# Mutating a nanobody against ferrous iron transport protein A

The target is ferrous iron transport protein A from unclassified Cyanobacteriota, or possibly one domain of it: MPLAKARAGDRLCIVSLRGNHHTIEHFHKMGFCPGTEVQVISRSLSGSVVVTIGDTRLGLGARMSQQVMVKV

The starting nanobody binder, numbered sequentially along its chain, is: QVQLVESGGGSVQAGGSLRLSCVASGDISDIFALGWFRQAPGKEREGVAALLIEIGYPYYADSVKGRFTVSLDNAKNTVYLQMNSLKPEDTALYYCAAVDADWYQFGSPSEVSYWGQGTQVTVSA

The two are predicted to dock like this:
Amino acid sequence: MPLAKARAGDRLCIVSLRGNHHTIEHFHKMGFCPGTEVQVISRSLSGSVVVTIGDTRLGLGARMSQQVMVKV
Amino acid sequence: QVQLVESGGGSVQAGGSLRLSCVASGDISDIFALGWFRQAPGKEREGVAALLIEIGYPYYADSVKGRFTVSLDNAKNTVYLQMNSLKPEDTALYYCAAVDADWYQFGSPSEVSYWGQGTQVTVSA
């Protein structure tokens, strides 16, 4: 499922990233790699999210959060 | 271009309070996050507090949780930092910061798109 549909408190594993080469490179720099665990802290109605990866806290806009595919 | 102008700095005794203001102007429609950093002499610039504009969920550094409150007045394009229970270790130059991307790593100065000039906060024992 897209990260934009996750619920606050979910612990999820990244499966894949959508987008062109530049988009995927940005995700990797932020620590979004397949196999990485993310914890959802907060989500807006539009699908923007605040998440943690390890000790790092990140905000993603709704468009970007739709491009991160996750599983339980 | 985005311009950020801070105000509200000053000197207070430990246990006191100050409220910082930062007015954003210019091409502000694409601002994703607003927040505050600080830099004490001989230390690196560190994140203090921030908000994503769309979510409104605040981030705080562990050292200020429960004492500082970040808030936004959309009508005035102004972000505030209410600083309560101030300690001498809060002494620093405080900078307003804006991010115009669609992502942000909280606490990281390298993703900041625009900086203010800084306002000095001095807390005496």
């Amino acid at each position: 499922m897209p990260l934009a549909k996750a619920r606050a408190g979910d612990r999820l594993c990244i499966v894949s990233l959508r987008g062109n080469h530049h988009t995927i490179e940005h995700f990797h720099k932020m620590g979004f790699c397949p196999g990485t665990e993310v914890q959802v802290i907060s989500r807006s109605l539009s699908g923007s999210v605040v998440v943690t990866i390890g000790d790092t806290r990140l905000g993603l806009g709704a468009r970007m959060s739709q491009q991160v595919m996750v599983k339980v | 271009q985005v311009q950020l102008v801070e105000s509200g700095g000053g000197s207070v005794q430990a246990g006191g309070s100050l409220r910082l203001s930062c007015v954003a102007s210019g091409d502000i429609s694409d601002i994703f996050a607003l927040g505050w950093f600080r830099q004490a002499p001989g230390k690196e610039r560190e994140g203090v507090a921030a908000l994503l504009i769309e979510i409104g969920y605040p981030y705080y550094a562990d050292s200020v949780k429960g004492r500082f409150t970040v808030s936004l007045d959309n009508a005035k394009n102004t972000v505030y930092l209410q600083m309560n229970s101030l300690k001498p270790e809060d002494t620093a130059l405080y900078y307003c910061a804006a991010v115009d991307a669609d992502w942000y790593q909280f606490g990281s100065p390298s993703e900041v798109s625009y900086w203010g000039q800084g306002t000095q906060v001095t807390v005496s024992a």

All structures and binding outcomes here are computed predictions, and none comes from an experiment.

## Variant 1

The prediction for changing the binder's phenylalanine 32 to tryptophan and isoleucine 55 to valine is a large loss of binding. In the starting design, which remains the baseline, Phe32 of the CDR1 loop rests on target Gly59, Leu60 and Gly61, while Ile55 of CDR2 touches target Ser48 and Val49. The variant has no reliable bound position. Glycines leave backbone exposed for a flat ring to cover, and tryptophan may be too bulky for that fit.

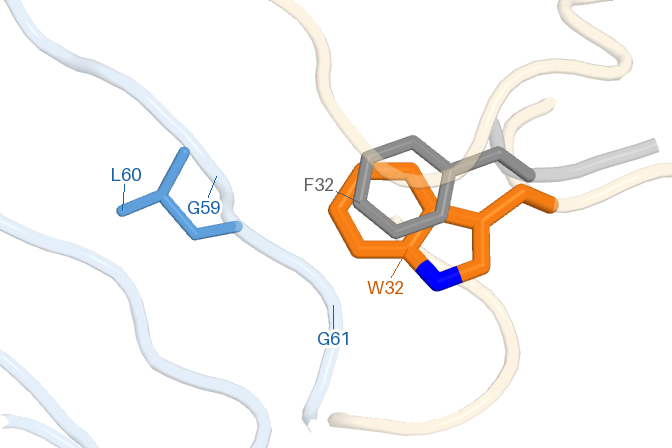
Phenylalanine 32 (gray) to tryptophan (orange), with target Gly59, Leu60 and Gly61 in blue. In every panel, a dashed line is a polar contact in that particular model; only those that persist from model to model count as bonds in the text.

## Variant 2

The mutant with tyrosine 57 to phenylalanine, tryptophan 103 to phenylalanine, proline 109 to arginine and glutamate 111 to serine is predicted to be affinity-neutral, and is not kept. Binder position 57 still touches target Ile41 and Ser42 without its hydroxyl. In CDR3, Phe103 keeps target Met30 and Met64 and adds Leu58 and Leu60, so this hydrophobic patch seems to accept either ring. Positions 109 and 111 make no lasting contact before or after.

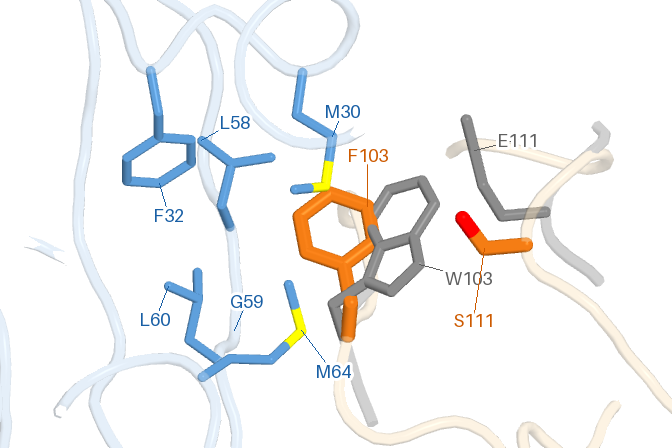
Tryptophan 103 to phenylalanine and glutamate 111 to serine, with target Met30, Leu58, Leu60 and Met64.

## Variant 3

Change tyrosine 57 to phenylalanine, aspartate 102 to glutamate, tyrosine 104 to arginine and phenylalanine 106 to histidine, and predicted binding ends up much weaker. In the baseline, binder residues 102, 104 and 106 form backbone hydrogen bonds with target Gly61, Gly59 and Arg57, much as neighbouring strands do. The variant cannot be placed reliably, perhaps because more polar side chains at 104 and 106 unsettle that pairing.

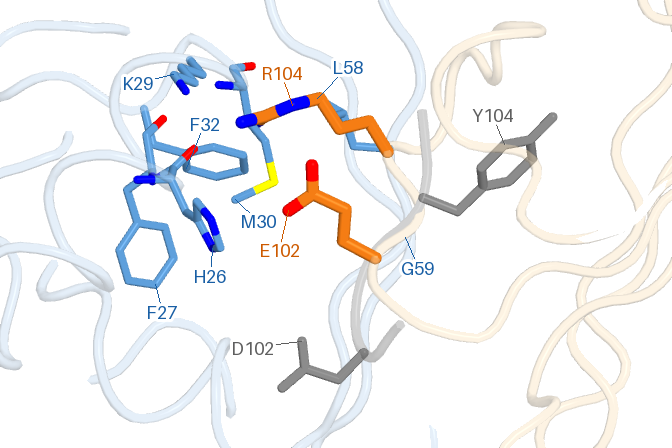
Aspartate 102 to glutamate and tyrosine 104 to arginine, overlaid on the baseline pose near target Lys29, Met30 and Gly59.

## Variant 4

For phenylalanine 32 to tyrosine, tyrosine 57 to serine and tyrosine 104 to arginine, the computed call is a large loss. No dependable complex emerges. Serine removes the ring that meets target Ile41 and Ser42, and a hydroxyl at binder position 32 may be costly to bury, but these effects cannot be separated from the arginine's.

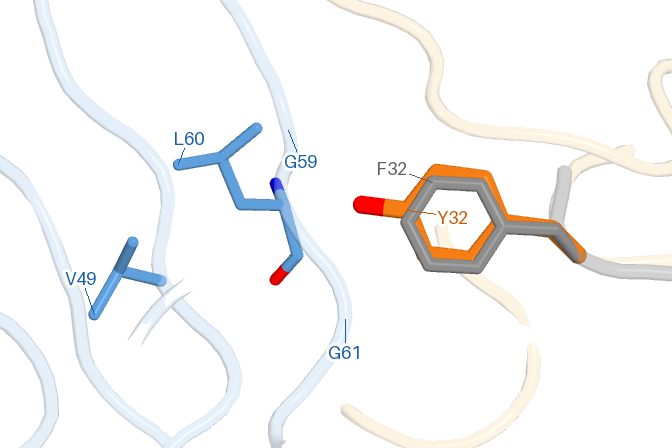
Phenylalanine 32 to tyrosine, overlaid on the baseline pose beside target Val49, Gly59, Leu60 and Gly61.

## Variant 5

Isoleucine 55 to valine with glutamine 105 to arginine is predicted to be affinity-enhancing. The shorter Val55 keeps target Ser48 and exchanges Val49 for Ser42, Ser44 and Val50, which suggests a better fit against these strands. Arg105 lies on target Thr56 and Leu58 as glutamine does, plausibly through its hydrocarbon stem. Either mutation could be responsible, and both enter the baseline.

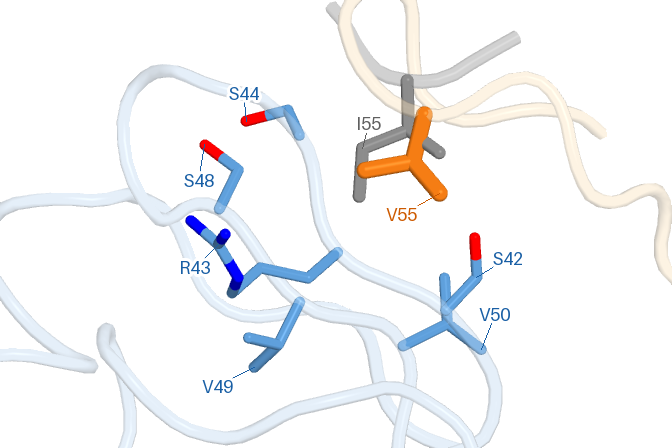
Isoleucine 55 to valine, with target Ser42, Ser44, Ser48, Val49 and Val50.

## Variant 6

Mutate glutamate 54 to isoleucine, tryptophan 103 to phenylalanine and tyrosine 104 to phenylalanine, and the nanobody is expected to bind far more weakly. Its placement becomes uncertain. Baseline Glu54 hydrogen-bonds to target Ser46 and Ser48, which an isoleucine side chain cannot do. Since variant 2 tolerates Phe103, suspicion falls on position 54 or the missing hydroxyl at 104.

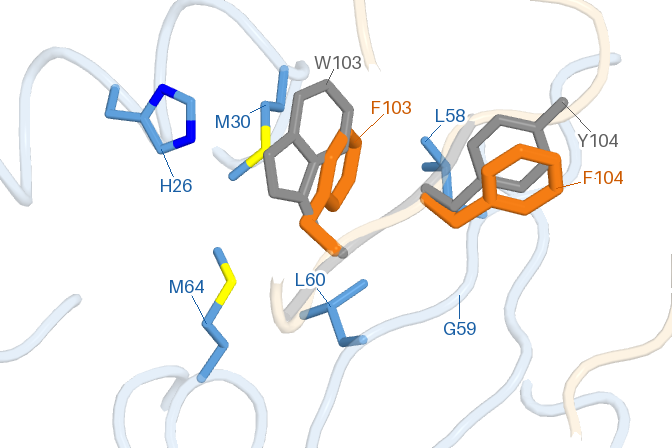
Tryptophan 103 and tyrosine 104 each to phenylalanine, with target His26, Met30, Gly59 and Met64.

## Variant 7

The binding prediction for aspartate 102 to tyrosine and tryptophan 103 to glycine is a large loss. Baseline Trp103 hydrogen-bonds to target His26 and nestles against it, Met30 and Met64. Glycine would leave that patch uncovered and loosen the loop, while tyrosine adds bulk next door. With no trustworthy structure for the variant, both explanations are inferences.

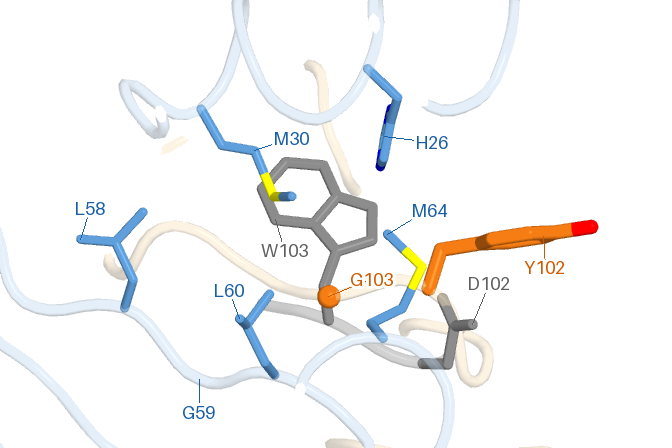
Tryptophan 103 to glycine and aspartate 102 to tyrosine, with target His26, Met30 and Met64.

## Variant 8

The combination of phenylalanine 32 to asparagine, aspartate 102 to phenylalanine, tyrosine 104 to phenylalanine and phenylalanine 106 to leucine is computed to be strongly affinity-reducing. The binder finds no convincing position. It gives up two contacting rings, Phe32 over target Gly59 to Gly61 and Phe106 over target Val50, Arg57 and Leu58, and their replacements may cover those surfaces poorly.

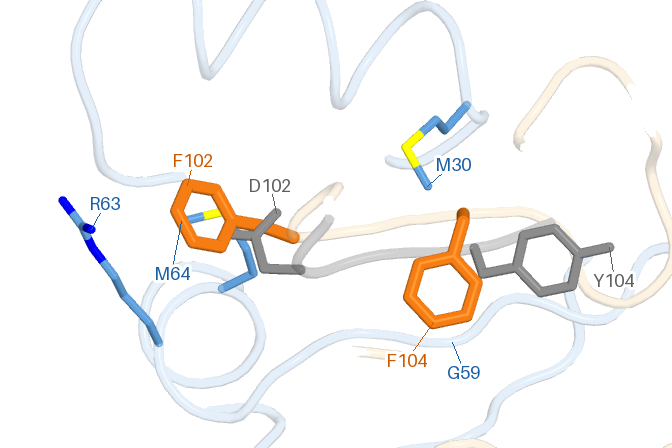
Aspartate 102 and tyrosine 104 each to phenylalanine, with target Met30, Gly59, Arg63 and Met64.

## Variant 9

Switch phenylalanine 32 to leucine, leucine 52 to valine, glutamate 54 to leucine and phenylalanine 106 to valine, and modelled binding ends up far weaker. Leu32 and Leu54 only graze the target, and the serine hydrogen bonds vanish. Val52 loses target Gly59. Val106 keeps its backbone bond to target Arg57 but no longer reaches Val50 or Leu58. Hydrophobic character apparently does little without enough reach.

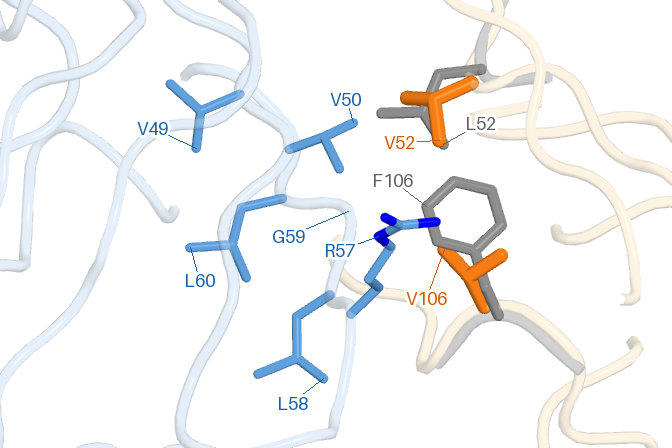
Phenylalanine 106 and leucine 52 each to valine, with target Val50, Arg57, Leu58 and Gly59.

## Variant 10

For aspartate 102 to glycine, tyrosine 104 to arginine and arginine 105 to lysine, the predicted call is a large loss. The bound arrangement is unresolved. Backbone bonds remain chemically possible, but a flexible glycine and the loss of the ring at 104 may leave CDR3 less able to hold its shape along the target strand.

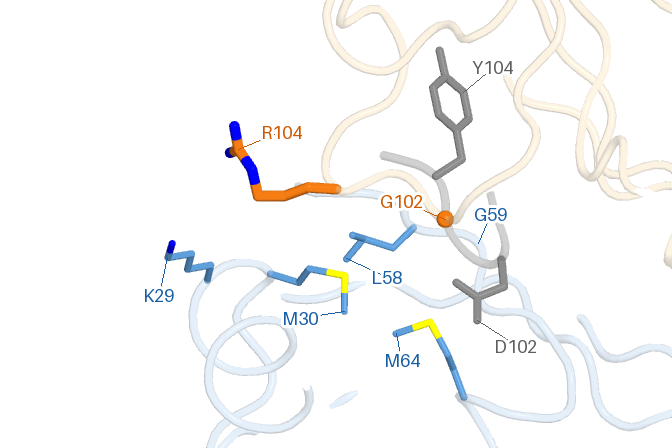
Tyrosine 104 to arginine and aspartate 102 to glycine, overlaid on the baseline pose near target Lys29, Met30, Gly59 and Met64.

## Variant 11

Glutamate 54 to aspartate with tryptophan 103 to phenylalanine is modelled as affinity-neutral, so the baseline stands. The shorter acid still bonds to target Ser46 and Ser48 and also touches Ser44. Phe103 trades target His26 and Met64 for Leu58 and Leu60, and the new packing may offset the lost hydrogen bond.

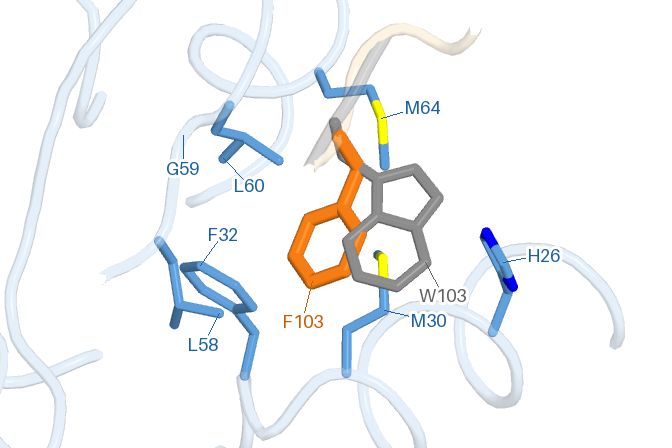
Tryptophan 103 to phenylalanine, with target His26, Met30, Leu58, Leu60 and Met64.

## Variant 12

Change leucine 52 to isoleucine, glutamate 54 to glycine, tyrosine 57 to aspartate and tyrosine 104 to histidine, and the result is a much weaker predicted binder. His104 preserves the backbone bond to target Gly59, but CDR2 loosens. Ile52 and Gly54 hardly reach the target, Asp57 retains only target Ile41, and even the unchanged Val55 loses target Ser42 and Ser48. The loop's contacts seem to depend on one another.

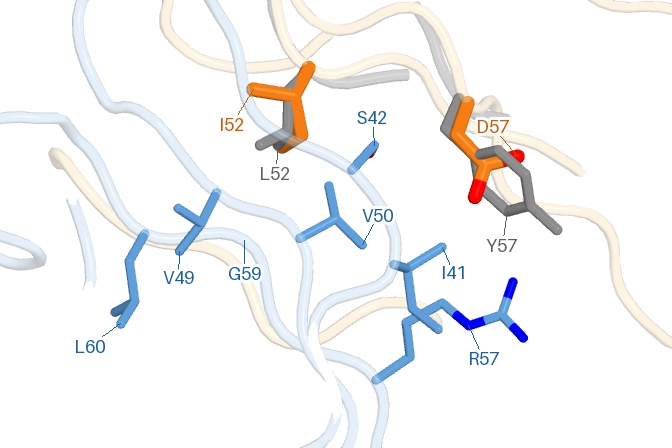
Tyrosine 57 to aspartate and leucine 52 to isoleucine, with target Ile41, Ser42, Val50 and Gly59.

## Variant 13

The computed call for aspartate 30 to serine, glutamate 54 to aspartate and glutamate 111 to aspartate is essentially no change, and none is adopted. Binder positions 30 and 111 have no stable target partner. Asp54 bonds to target Ser44 as well as Ser46 and Ser48. An extra surface hydrogen bond may earn little because it replaces one to water.

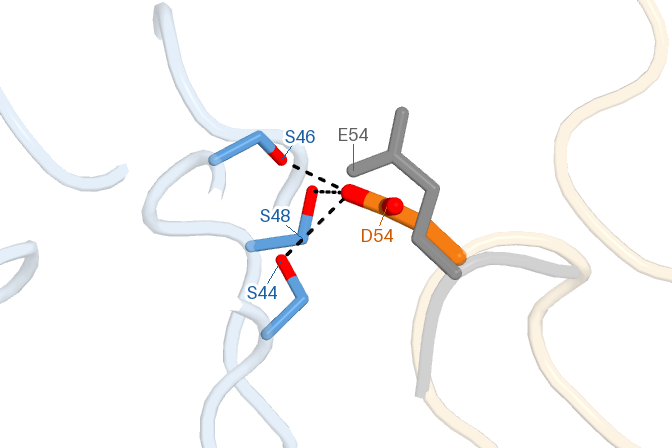
Glutamate 54 to aspartate, with target Ser44, Ser46 and Ser48.

## Variant 14

The mutant carrying aspartate 30 to serine and tryptophan 103 to phenylalanine is predicted to be affinity-neutral, leaving the baseline in place. Ser30 stays out of the interface. Phe103 gives up target His26 and settles among Met30, Leu58, Leu60 and Met64, again suggesting that covering this patch matters more than which ring covers it.

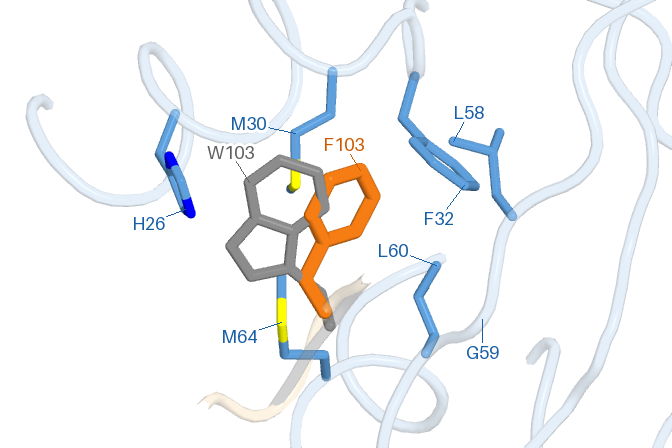
Tryptophan 103 to phenylalanine, beside target Met30, Leu58, Leu60 and Met64.

## Variant 15

Mutate glutamate 54 to aspartate, proline 58 to lysine, aspartate 102 to glutamate and tryptophan 103 to phenylalanine, and predicted binding ends up stronger. All four join the baseline.

Glu102 keeps the backbone bond to target Gly61 and adds hydrogen bonds to the backbone of Arg63 and Met64, plus a salt bridge with Arg63. These target residues lie at the start of a helix, where free amide groups welcome a carboxylate long enough to reach them. Asp54 bonds to the target serines, and Phe103 meets target Met30, Phe32, Leu58 and Leu60.

Lys58 has no persistent contact, whereas proline brushes target Arg57, yet its neighbours shift. Binder Tyr57 leaves target Ser42 for Val50 and Arg57, hydrogen-bonding to the latter, and binder Leu52 loses target Val50 and Gly59. Because Asp54 and Phe103 are neutral together in variant 11, Glu102, Lys58 or both probably supply the gain.

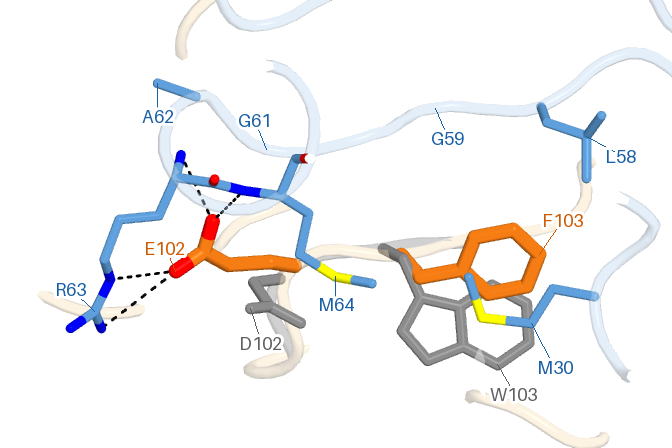
Aspartate 102 to glutamate and tryptophan 103 to phenylalanine, with target Met30, Gly61, Arg63 and Met64.

## Variant 16

The binding prediction for isoleucine 53 to proline, glutamate 111 to aspartate and serine 113 to threonine is a gain, and this becomes the baseline. None of these positions holds a target contact. Elsewhere, Asp54 loses its packing against target Ser48 and Glu102 its salt bridge with target Arg63, so the contacts do not explain the result. Proline might stiffen CDR2 in a useful shape.

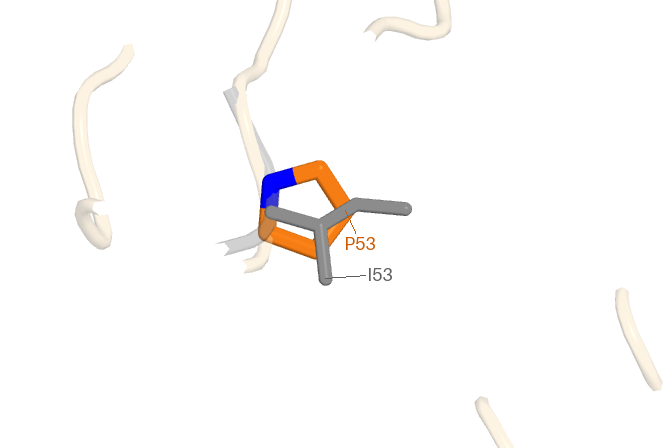
Isoleucine 53 to proline, with no target residue near enough to draw.

## Variant 17

Aspartate 54 to tyrosine, glutamate 102 to asparagine and phenylalanine 106 to methionine together are computed to be affinity-reducing. Tyr54 forfeits the serine hydrogen bonds, Asn102 loses those to the backbone of target Arg63 and Met64, and Met106 no longer touches target Leu58. Binder Phe103 picks up target Met64, apparently too little to compensate.

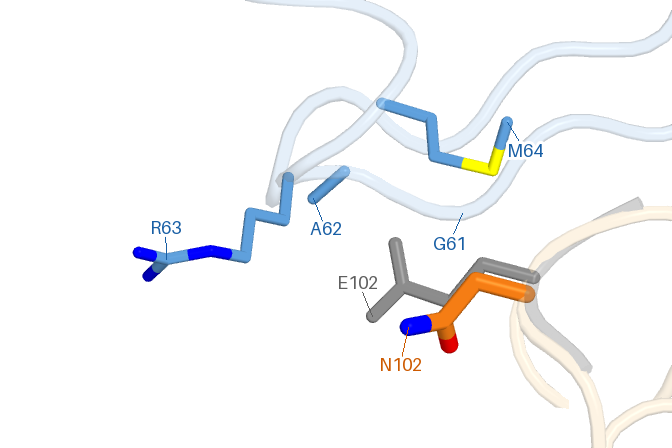
Glutamate 102 to asparagine, with target Gly61, Ala62, Arg63 and Met64.

## Variant 18

Switch phenylalanine 32 to serine, tyrosine 57 to aspartate and tyrosine 104 to glutamine, and the nanobody is expected to bind far more weakly. No credible complex forms once these rings give way to polar side chains. Aspartate could in principle pair with target Arg57, but it is unlikely to reproduce tyrosine's packing against that residue and target Val50.

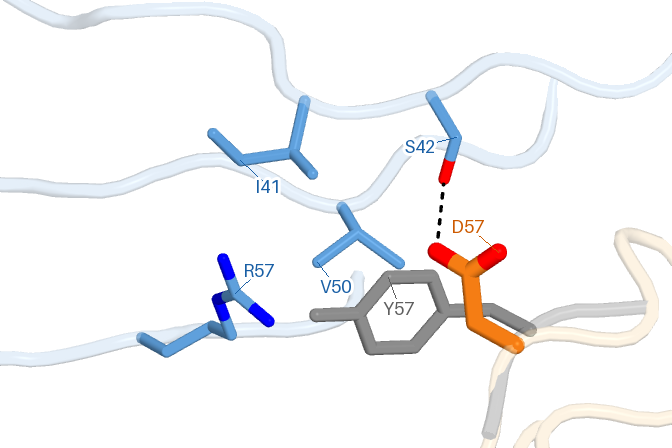
Tyrosine 57 to aspartate, with target Ile41, Ser42, Val50 and Arg57.

## What the target wants

The best design is variant 16, which includes the mutations of variants 5 and 15. Its interface is confidently modelled, and it is predicted to bind far better than the start: QVQLVESGGGSVQAGGSLRLSCVASGDISDIFALGWFRQAPGKEREGVAALLPDVGYKYYADSVKGRFTVSLDNAKNTVYLQMNSLKPEDTALYYCAAVDAEFYRFGSPSDVTYWGQGTQVTVSA

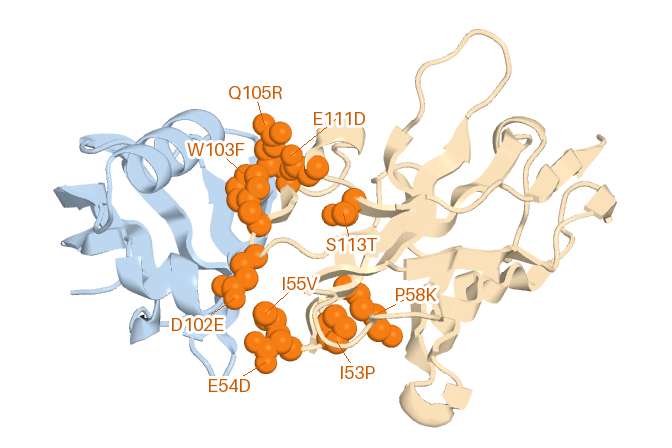
The final complex, with the target pale blue, the binder pale orange and side chains that differ from the start as orange spheres.

The predictions favor a CDR3 whose residues 102, 104 and 106 pair with the backbone of target Gly61, Gly59 and Arg57. Along that loop, they favor glutamate at 102 to reach the target helix, phenylalanine or tryptophan at 103 for the methionine and leucine patch, tyrosine at 104, and phenylalanine at 106 over target Val50 and Leu58. Binder Phe32 covers the glycine-rich stretch alongside.

In CDR2, they favor either acid at 54 facing the target serines, and an aromatic ring at 57. Binder Val55 and Arg105 are supported as a pair, and Pro53, Lys58, Asp111 and Thr113 only within their groups, without steady contacts of their own.

The predictions argue against glycine at 102 or 103, a hydrophobic residue at 54, and small polar side chains in place of the interface rings. Every variant that alters binder Phe32, Tyr104 or Phe106 loses predicted affinity, so although none is changed alone, these rings are the safest ones to keep.